# Side-chain swaps in a nanobody against a YCII-related protein

The target is a YCII-related domain-containing protein from Alphaproteobacteria.

Target sequence: MTRWVVIFKDTADMLDVRARKDLRDEHVAYAKKHPELLIGGGLKPETDEDFCGALWVVEVATKAEVEELVANDPFYFPAHREFEIFTWGKLLEDQSATL

Starting nanobody, numbered sequentially along the chain: EVQLVESGGGVVQPGRSLRLSCAASGFTVGSRYMHWVRQAPGKGLEWIGNIDIYGDTSYNPSLKSLVTISRDDSTNTLYLQMNSLRAEDTAIYYCARKKYRPFGSKDRSYYWGKGTLVTVSS

Modelled complex:
Amino acid sequence: MTRWVVIFKDTADMLDVRARKDLRDEHVAYAKKHPELLIGGGLKPETDEDFCGALWVVEVATKAEVEELVANDPFYFPAHREFEIFTWGKLLEDQSATL
Amino acid sequence: EVQLVESGGGVVQPGRSLRLSCAASGFTVGSRYMHWVRQAPGKGLEWIGNIDIYGDTSYNPSLKSLVTISRDDSTNTLYLQMNSLRAEDTAIYYCARKKYRPFGSKDRSYYWGKGTLVTVSS
Repeated sequence: MTRWVVIFKDTADMLDVRARKDLRDEHVAYAKKHPELLIGGGLKPETDEDFCGALWVVEVATKAEVEELVANDPFYFPAHREFEIFTWGKLLEDQSATL
Repeated sequence: EVQLVESGGGVVQPGRSLRLSCAASGFTVGSRYMHWVRQAPGKGLEWIGNIDIYGDTSYNPSLKSLVTISRDDSTNTLYLQMNSLRAEDTAIYYCARKKYRPFGSKDRSYYWGKGTLVTVSS
């Protein structure tokens, strides 16, 4: 198993997707049925600004599995959202945090 | 393209209530943070509060008990309810929306309306 980080970079049109409650509910449901998606959340430049992207932390064996997880997300619209995938190493290996 | 038009200002007596409107066009008001800001004569801009895409509001602590922000997505209109108005509430009231700020951008610009004047006078 490898720990991956996915960084999403959105266009303004993604805000219209986020404003749809039906799509938000489907997105939350998708996250709940995929325990390999360990952490997920939106990114804002400041606390009182519109979302500009998102960050995921994922544990799966391959990068292709990460790409499949992104592609099947109800929030994934390639015209509104780009993503990059990185492996991610924990600086303090023996420390844990609950989010 | 993006336009914000405030209305509902005028002369009101102290202690009265007033509701301001902000008609938006060129975007969906429910998809963005929307802000109310005011400027009293000879003063700087004072942030009143905002409403997010979930309908959650945040307010300037000094005004929190006096104001309520709401919106009507069906008419694409933002509202500011003001109660117990005082002479110090005399100001031009603006609605504002931040321009979209892409990942990594340092741009902090806004769309503003023309404002609506509220005068609290006996």

All structures and outcomes here are computed, and none has been measured in a laboratory.

## 1. S31T

What does S31T, which adds a methyl group in CDR1, do? Predicted affinity hardly moves, so the starting design remains the template for the next swap. Binder Ser31 hydrogen-bonds to target Asp16, whereas threonine rests against target Ala19, apparently an even trade.

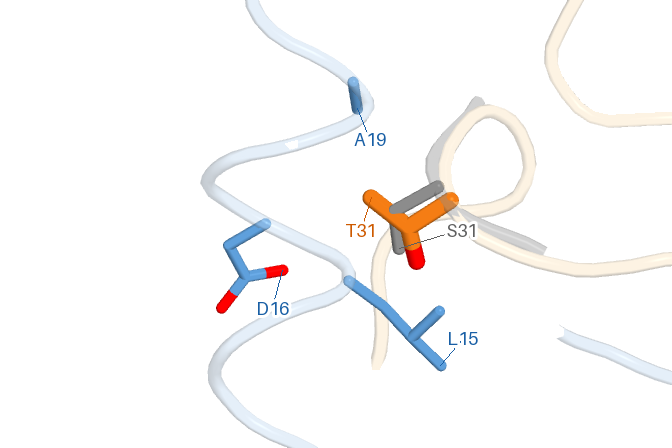
S31T, with the old side chain in gray, the new one in orange, and target Leu15, Asp16 and Ala19 in blue. Throughout, dashed lines are the polar contacts of just the one model drawn; some don't hold up in repeat predictions, and the text doesn't count them.

## 2. Y33R

How does a positive charge in CDR1, from Y33R, fare? It is predicted to be tolerated, with no gain, and the template keeps Tyr33. On a target loop, this tyrosine hydrogen-bonds to Lys44 and the Thr47 backbone and lies against Lys44, Asp48 and Glu49, while its own backbone bonds to Asp50.

Arginine keeps the contacts with these acidic residues and bonds to the Glu49 backbone, but loses tyrosine's side-chain hydrogen bonds and sits near the positive Lys44. New contacts elsewhere, including a salt bridge from binder Arg32 to target Asp16, may help offset that.

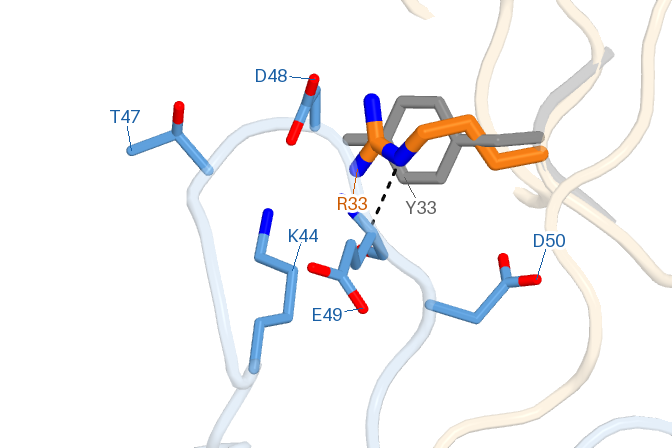
Y33R beside the target stretch from Thr47 to Asp50, with target Lys44.

## 3. R32Y

What happens when R32Y trades a CDR1 charge for a ring? The calculation favors this variant, and it becomes the template. Both side chains touch target Leu15 and Asp50, and binder Ser31 now reaches Leu15 too. An aromatic ring may be a better neighbor for that nonpolar leucine than arginine is.

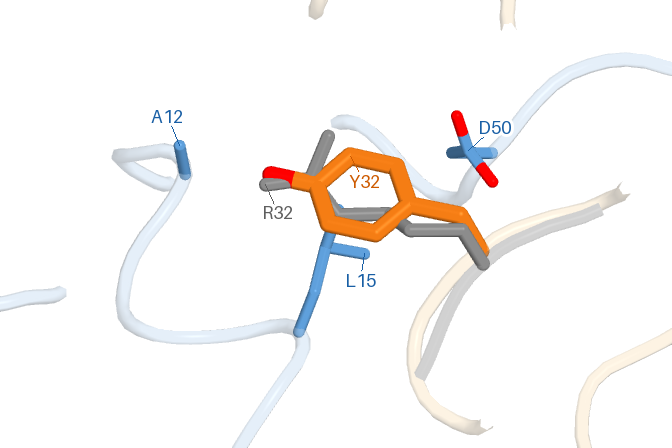
R32Y with target Ala12, Leu15 and Asp50.

## 4. Y33N

What about a small amide, through Y33N? Predicted affinity is lower, so Tyr33 stays. Asparagine retains only the backbone hydrogen bond to target Asp50, and is probably too short to lie along the loop as tyrosine does.

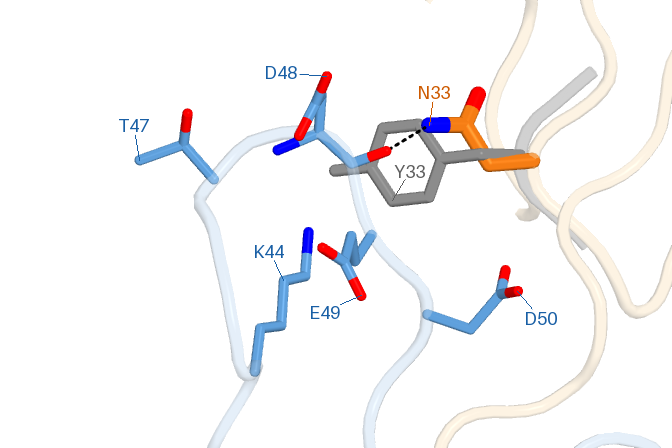
Y33N with target Lys44, Asp48, Glu49 and Asp50.

## 5. Y33W

And a larger ring, through Y33W? This swap is predicted to be damaging and is dropped. Tryptophan touches target Asp48 and Asp50 and keeps the backbone bond, but loses target Lys44, Thr47 and Glu49. Being aromatic is apparently not enough here.

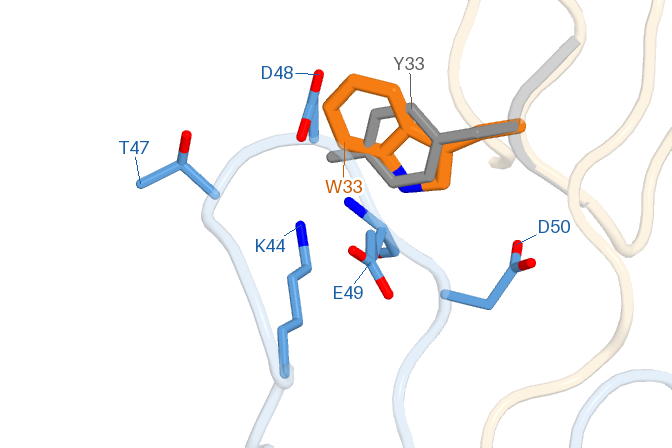
Y33W near target Lys44, Thr47, Asp48, Glu49 and Asp50.

## 6. R101Y

How does R101Y in CDR3 compare with the template? The variant is expected to be a weaker binder, and Arg101 is retained. The arginine lies against target Pro45 and Glu49 and forms a salt bridge with the latter. Tyrosine merely touches Glu49, and the bridge from binder Arg108 to target Glu46 also disappears. This acidic loop seems to reward positive partners.

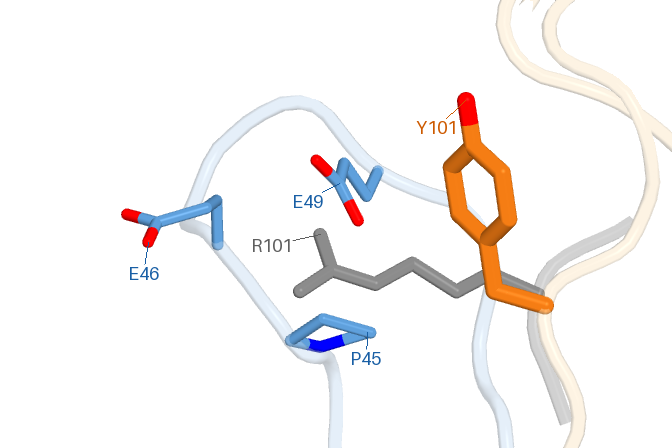
R101Y with target Pro45, Glu46 and Glu49.

## 7. Y54D

What follows when Y54D puts an acid in CDR2? The calculation disfavors it, leaving the template unchanged. Binder Tyr54 leans on target Arg24, while aspartate forms a salt bridge with it. The new charge pair may not repay the lost ring contact and the cost of stripping water from a carboxylate.

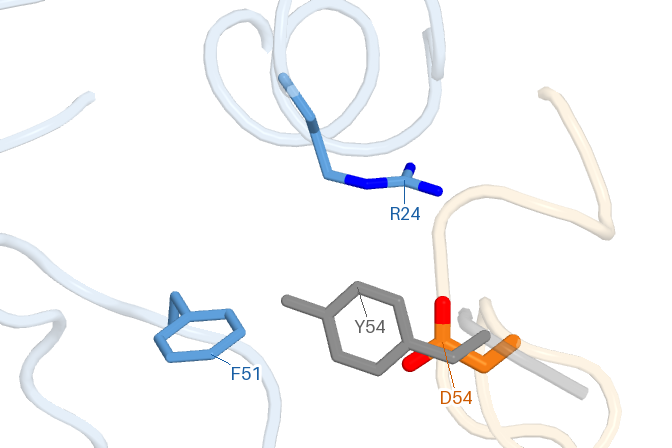
Y54D with target Arg24 and Phe51.

## 8. F103D

What does an acid do in CDR3, with F103D? Predicted affinity is far lower, and the swap is discarded. Binder Phe103 sits against Ile7, Lys9 and Leu43 on the target's strands. The variant cannot be placed reliably on the target, so its contacts are unknown, but a short, charged group plausibly suits this largely nonpolar patch poorly.

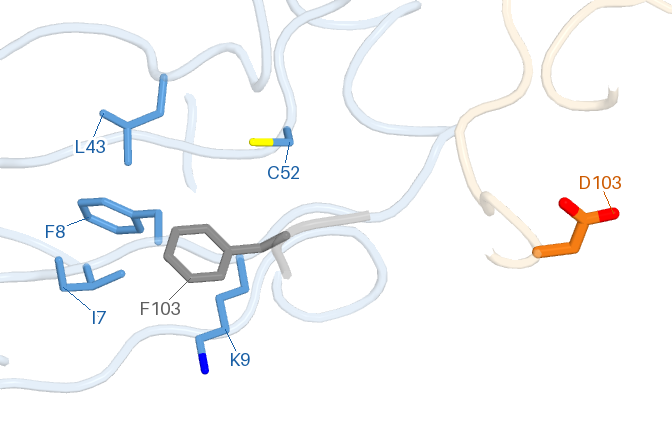
F103D, laid onto the earlier design's pose, with target Ile7, Lys9 and Leu43.

## 9. F103I

How does a branched aliphatic group, from F103I, do there? It is predicted to be advantageous and joins Tyr32 in the template. Isoleucine keeps target Lys9, gives up Ile7 and Leu43, and meets Cys52. A compact hydrophobic side chain may fit more comfortably, though the contacts alone do not explain the gain.

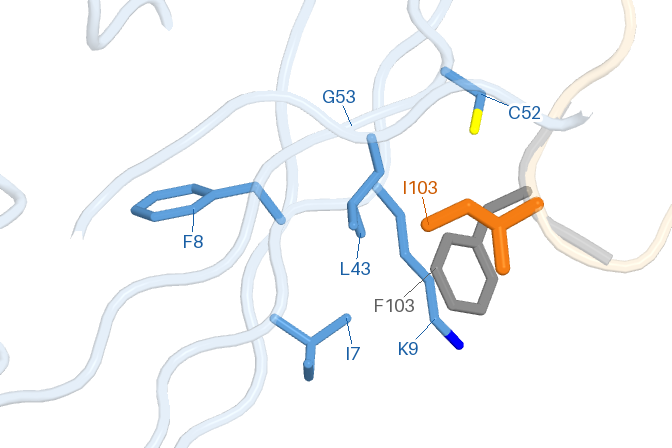
F103I with target Ile7, Lys9, Leu43 and Cys52.

## 10. Y33N

With Ile103 in the binder, what does Y33N do? The calculation disfavors it, and tyrosine remains. Asparagine keeps the backbone bond to target Asp50 and now bonds to the Glu49 backbone, which seems a poor substitute for the ring's broad contact and the bonds to target Lys44 and Thr47.

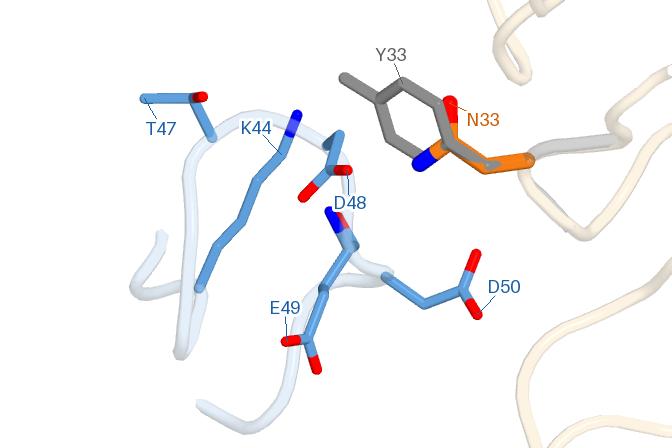
Y33N alongside target Lys44, Thr47, Glu49 and Asp50.

## 11. I53M

What comes of I53M, which removes a branch in CDR2? Predicted affinity is higher, and Met53 is carried forward. Both side chains contact target Arg18 and Phe51, so no new partner accounts for the result. The longer, more flexible methionine may settle against them more closely.

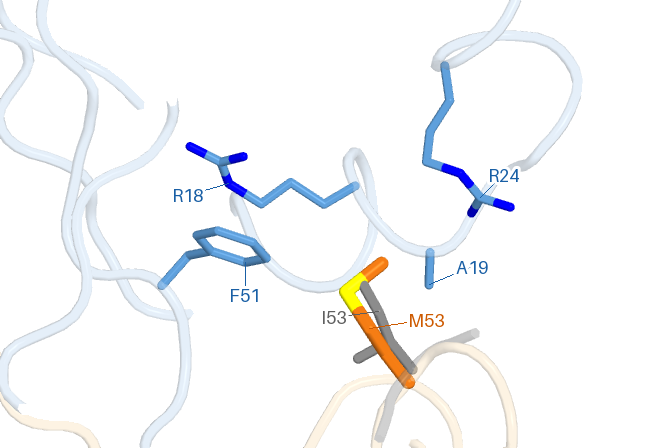
I53M with target Arg18, Ala19, Arg24 and Phe51.

## 12. T28Y

What is the effect of extra bulk in CDR1, from T28Y? The calculation is essentially indifferent, and the template keeps Thr28. Threonine only grazes target Asp16, while tyrosine lies against target Ala19. This position seems peripheral to the interface.

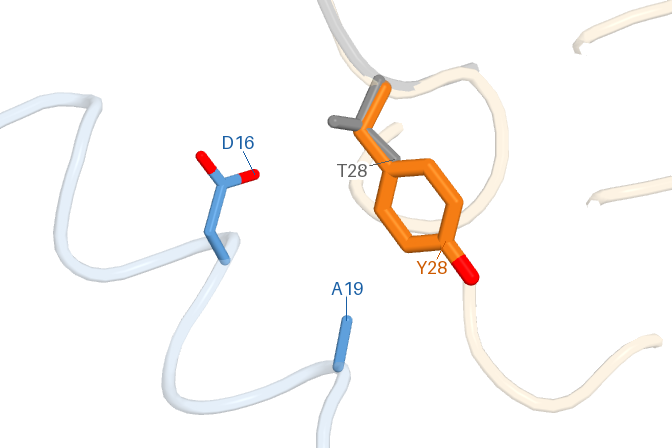
T28Y with target Asp16 and Ala19.

## 13. Y33I

How does a purely nonpolar side chain, from Y33I, fare? It is predicted to be tolerated, about level with the template, which stays as it is. Isoleucine loses the hydrogen bonds to target Lys44 and Thr47, yet still nestles against Asp48 and Glu49 and keeps the backbone bond to Asp50. Covering Asp48 and Glu49 may therefore matter more than tyrosine's side-chain hydrogen bonds.

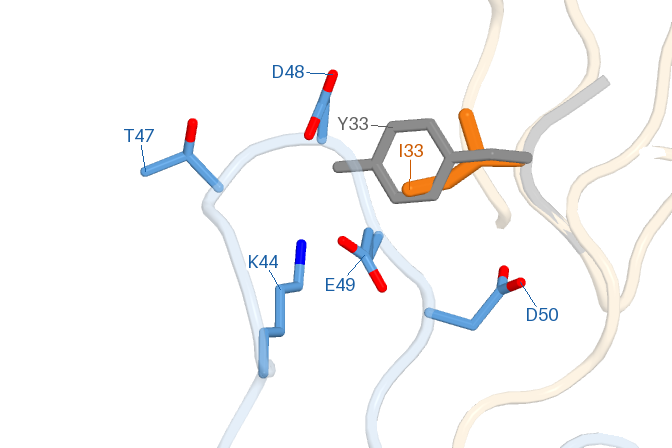
Y33I with target Lys44, Thr47, Asp48, Glu49 and Asp50.

## 14. Y33A

What if Y33A puts a methyl group there? A weaker binder is expected, and the swap is not kept. Only the backbone bond to target Asp50 survives at this position. Binder Tyr54 gains contact with target Phe51, apparently too little to compensate.

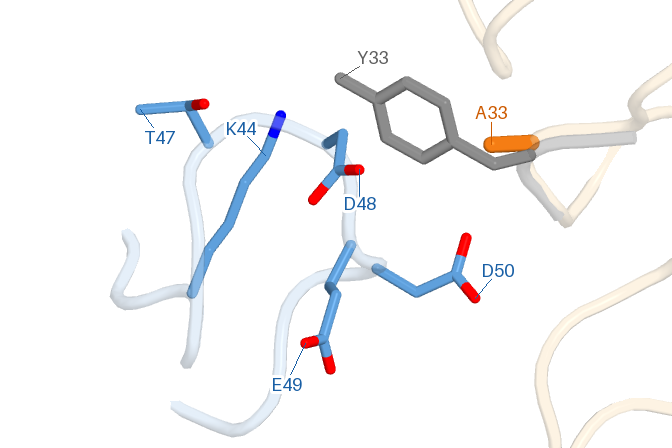
Y33A near target Asp48, Glu49 and Asp50.

## 15. Y33N

How does Y33N behave now that the template carries Met53? It is again predicted to be damaging and is set aside. Asparagine bonds to the backbone of target Asp48 this time, while its own backbone still holds Asp50. Its hydrogen bonds vary between templates, but it never restores tyrosine's packing along the loop.

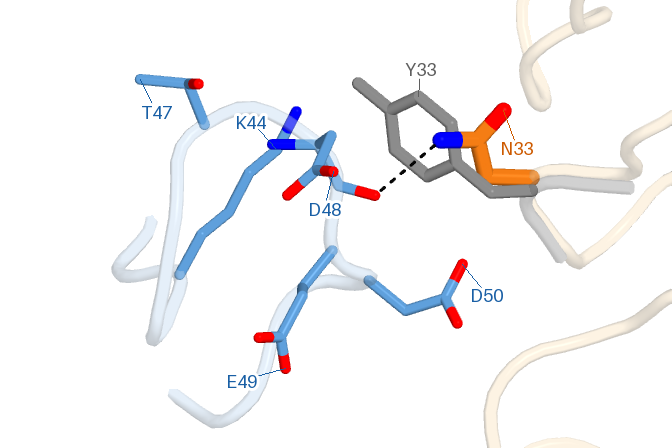
Y33N beside target Lys44, Thr47, Asp48 and Asp50.

## 16. S31R

What does S31R, a long positive side chain in CDR1, bring? Predicted affinity is about the same, so Ser31 stays. Arginine replaces serine's hydrogen bond to target Asp16 with a salt bridge, keeps Leu15 and reaches Ala19. Binder Met53, Tyr54 and Tyr100 also gain contacts, with target Ala19, Phe51 and Asp50 respectively. The cost of ordering and desolvating arginine may cancel these additions.

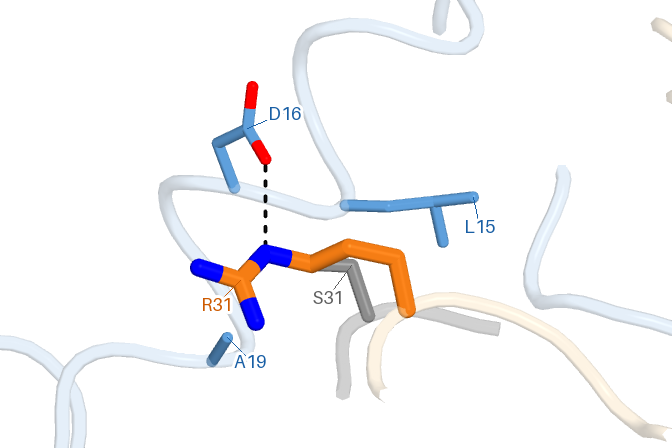
S31R with target Leu15, Asp16 and Ala19.

## 17. I103W

How does a broad ring in CDR3, from I103W, compare? The calculation disfavors it, and Ile103 stays. Tryptophan keeps target Lys9 and Cys52, adds Ile7 and Leu43, and hydrogen-bonds to the Cys52 backbone. However, binder Lys98 loses its salt bridge to target Asp48, suggesting that the bulk disturbs the rest of CDR3.

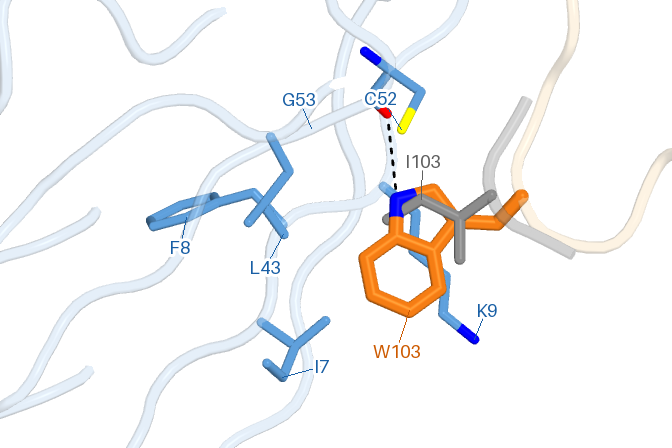
I103W with target Ile7, Lys9, Leu43 and Cys52.

## The resulting design and what the predictions favor

The best design combines R32Y, F103I and I53M, and the calculation favors it over the start by a wide margin, with a confidently modelled interface.

Final sequence: EVQLVESGGGVVQPGRSLRLSCAASGFTVGSYYMHWVRQAPGKGLEWIGNIDMYGDTSYNPSLKSLVTISRDDSTNTLYLQMNSLRAEDTAIYYCARKKYRPIGSKDRSYYWGKGTLVTVSS

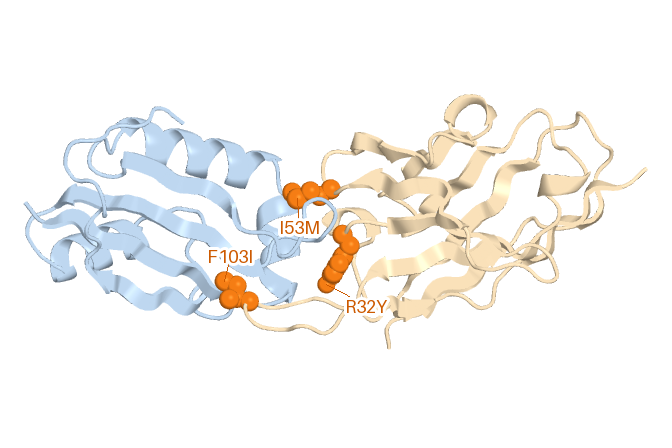
The final complex, with the target pale blue, the binder pale orange, and the side chains from R32Y, I53M and F103I as orange spheres.

Along the target's acidic loop, the predictions favor a side chain at binder position 33 that lies against both Asp48 and Glu49. Tyrosine, isoleucine and arginine do so, while alanine, asparagine and tryptophan do not and are disfavored. Binder Lys98, Arg101 and Arg108 supply salt bridges to the same loop. Of these, only Arg101 is tested, and it is preferred to tyrosine.

Elsewhere, the predicted gains seem to come from fit. The binder does best with tyrosine at 32 beside target Leu15, methionine at 53 against target Arg18 and Phe51, and a compact hydrophobic isoleucine at 103 against target Lys9 and Cys52. Binder Tyr54 rests on target Arg24, and the untested binder Tyr100 bonds to the backbone of target Asp10.

The predictions argue most strongly against aspartate at binder position 103, and also against tryptophan there and aspartate at 54. The larger side chains tried at 28 and 31 make little difference, so an added contact or salt bridge does not by itself raise predicted affinity for this target.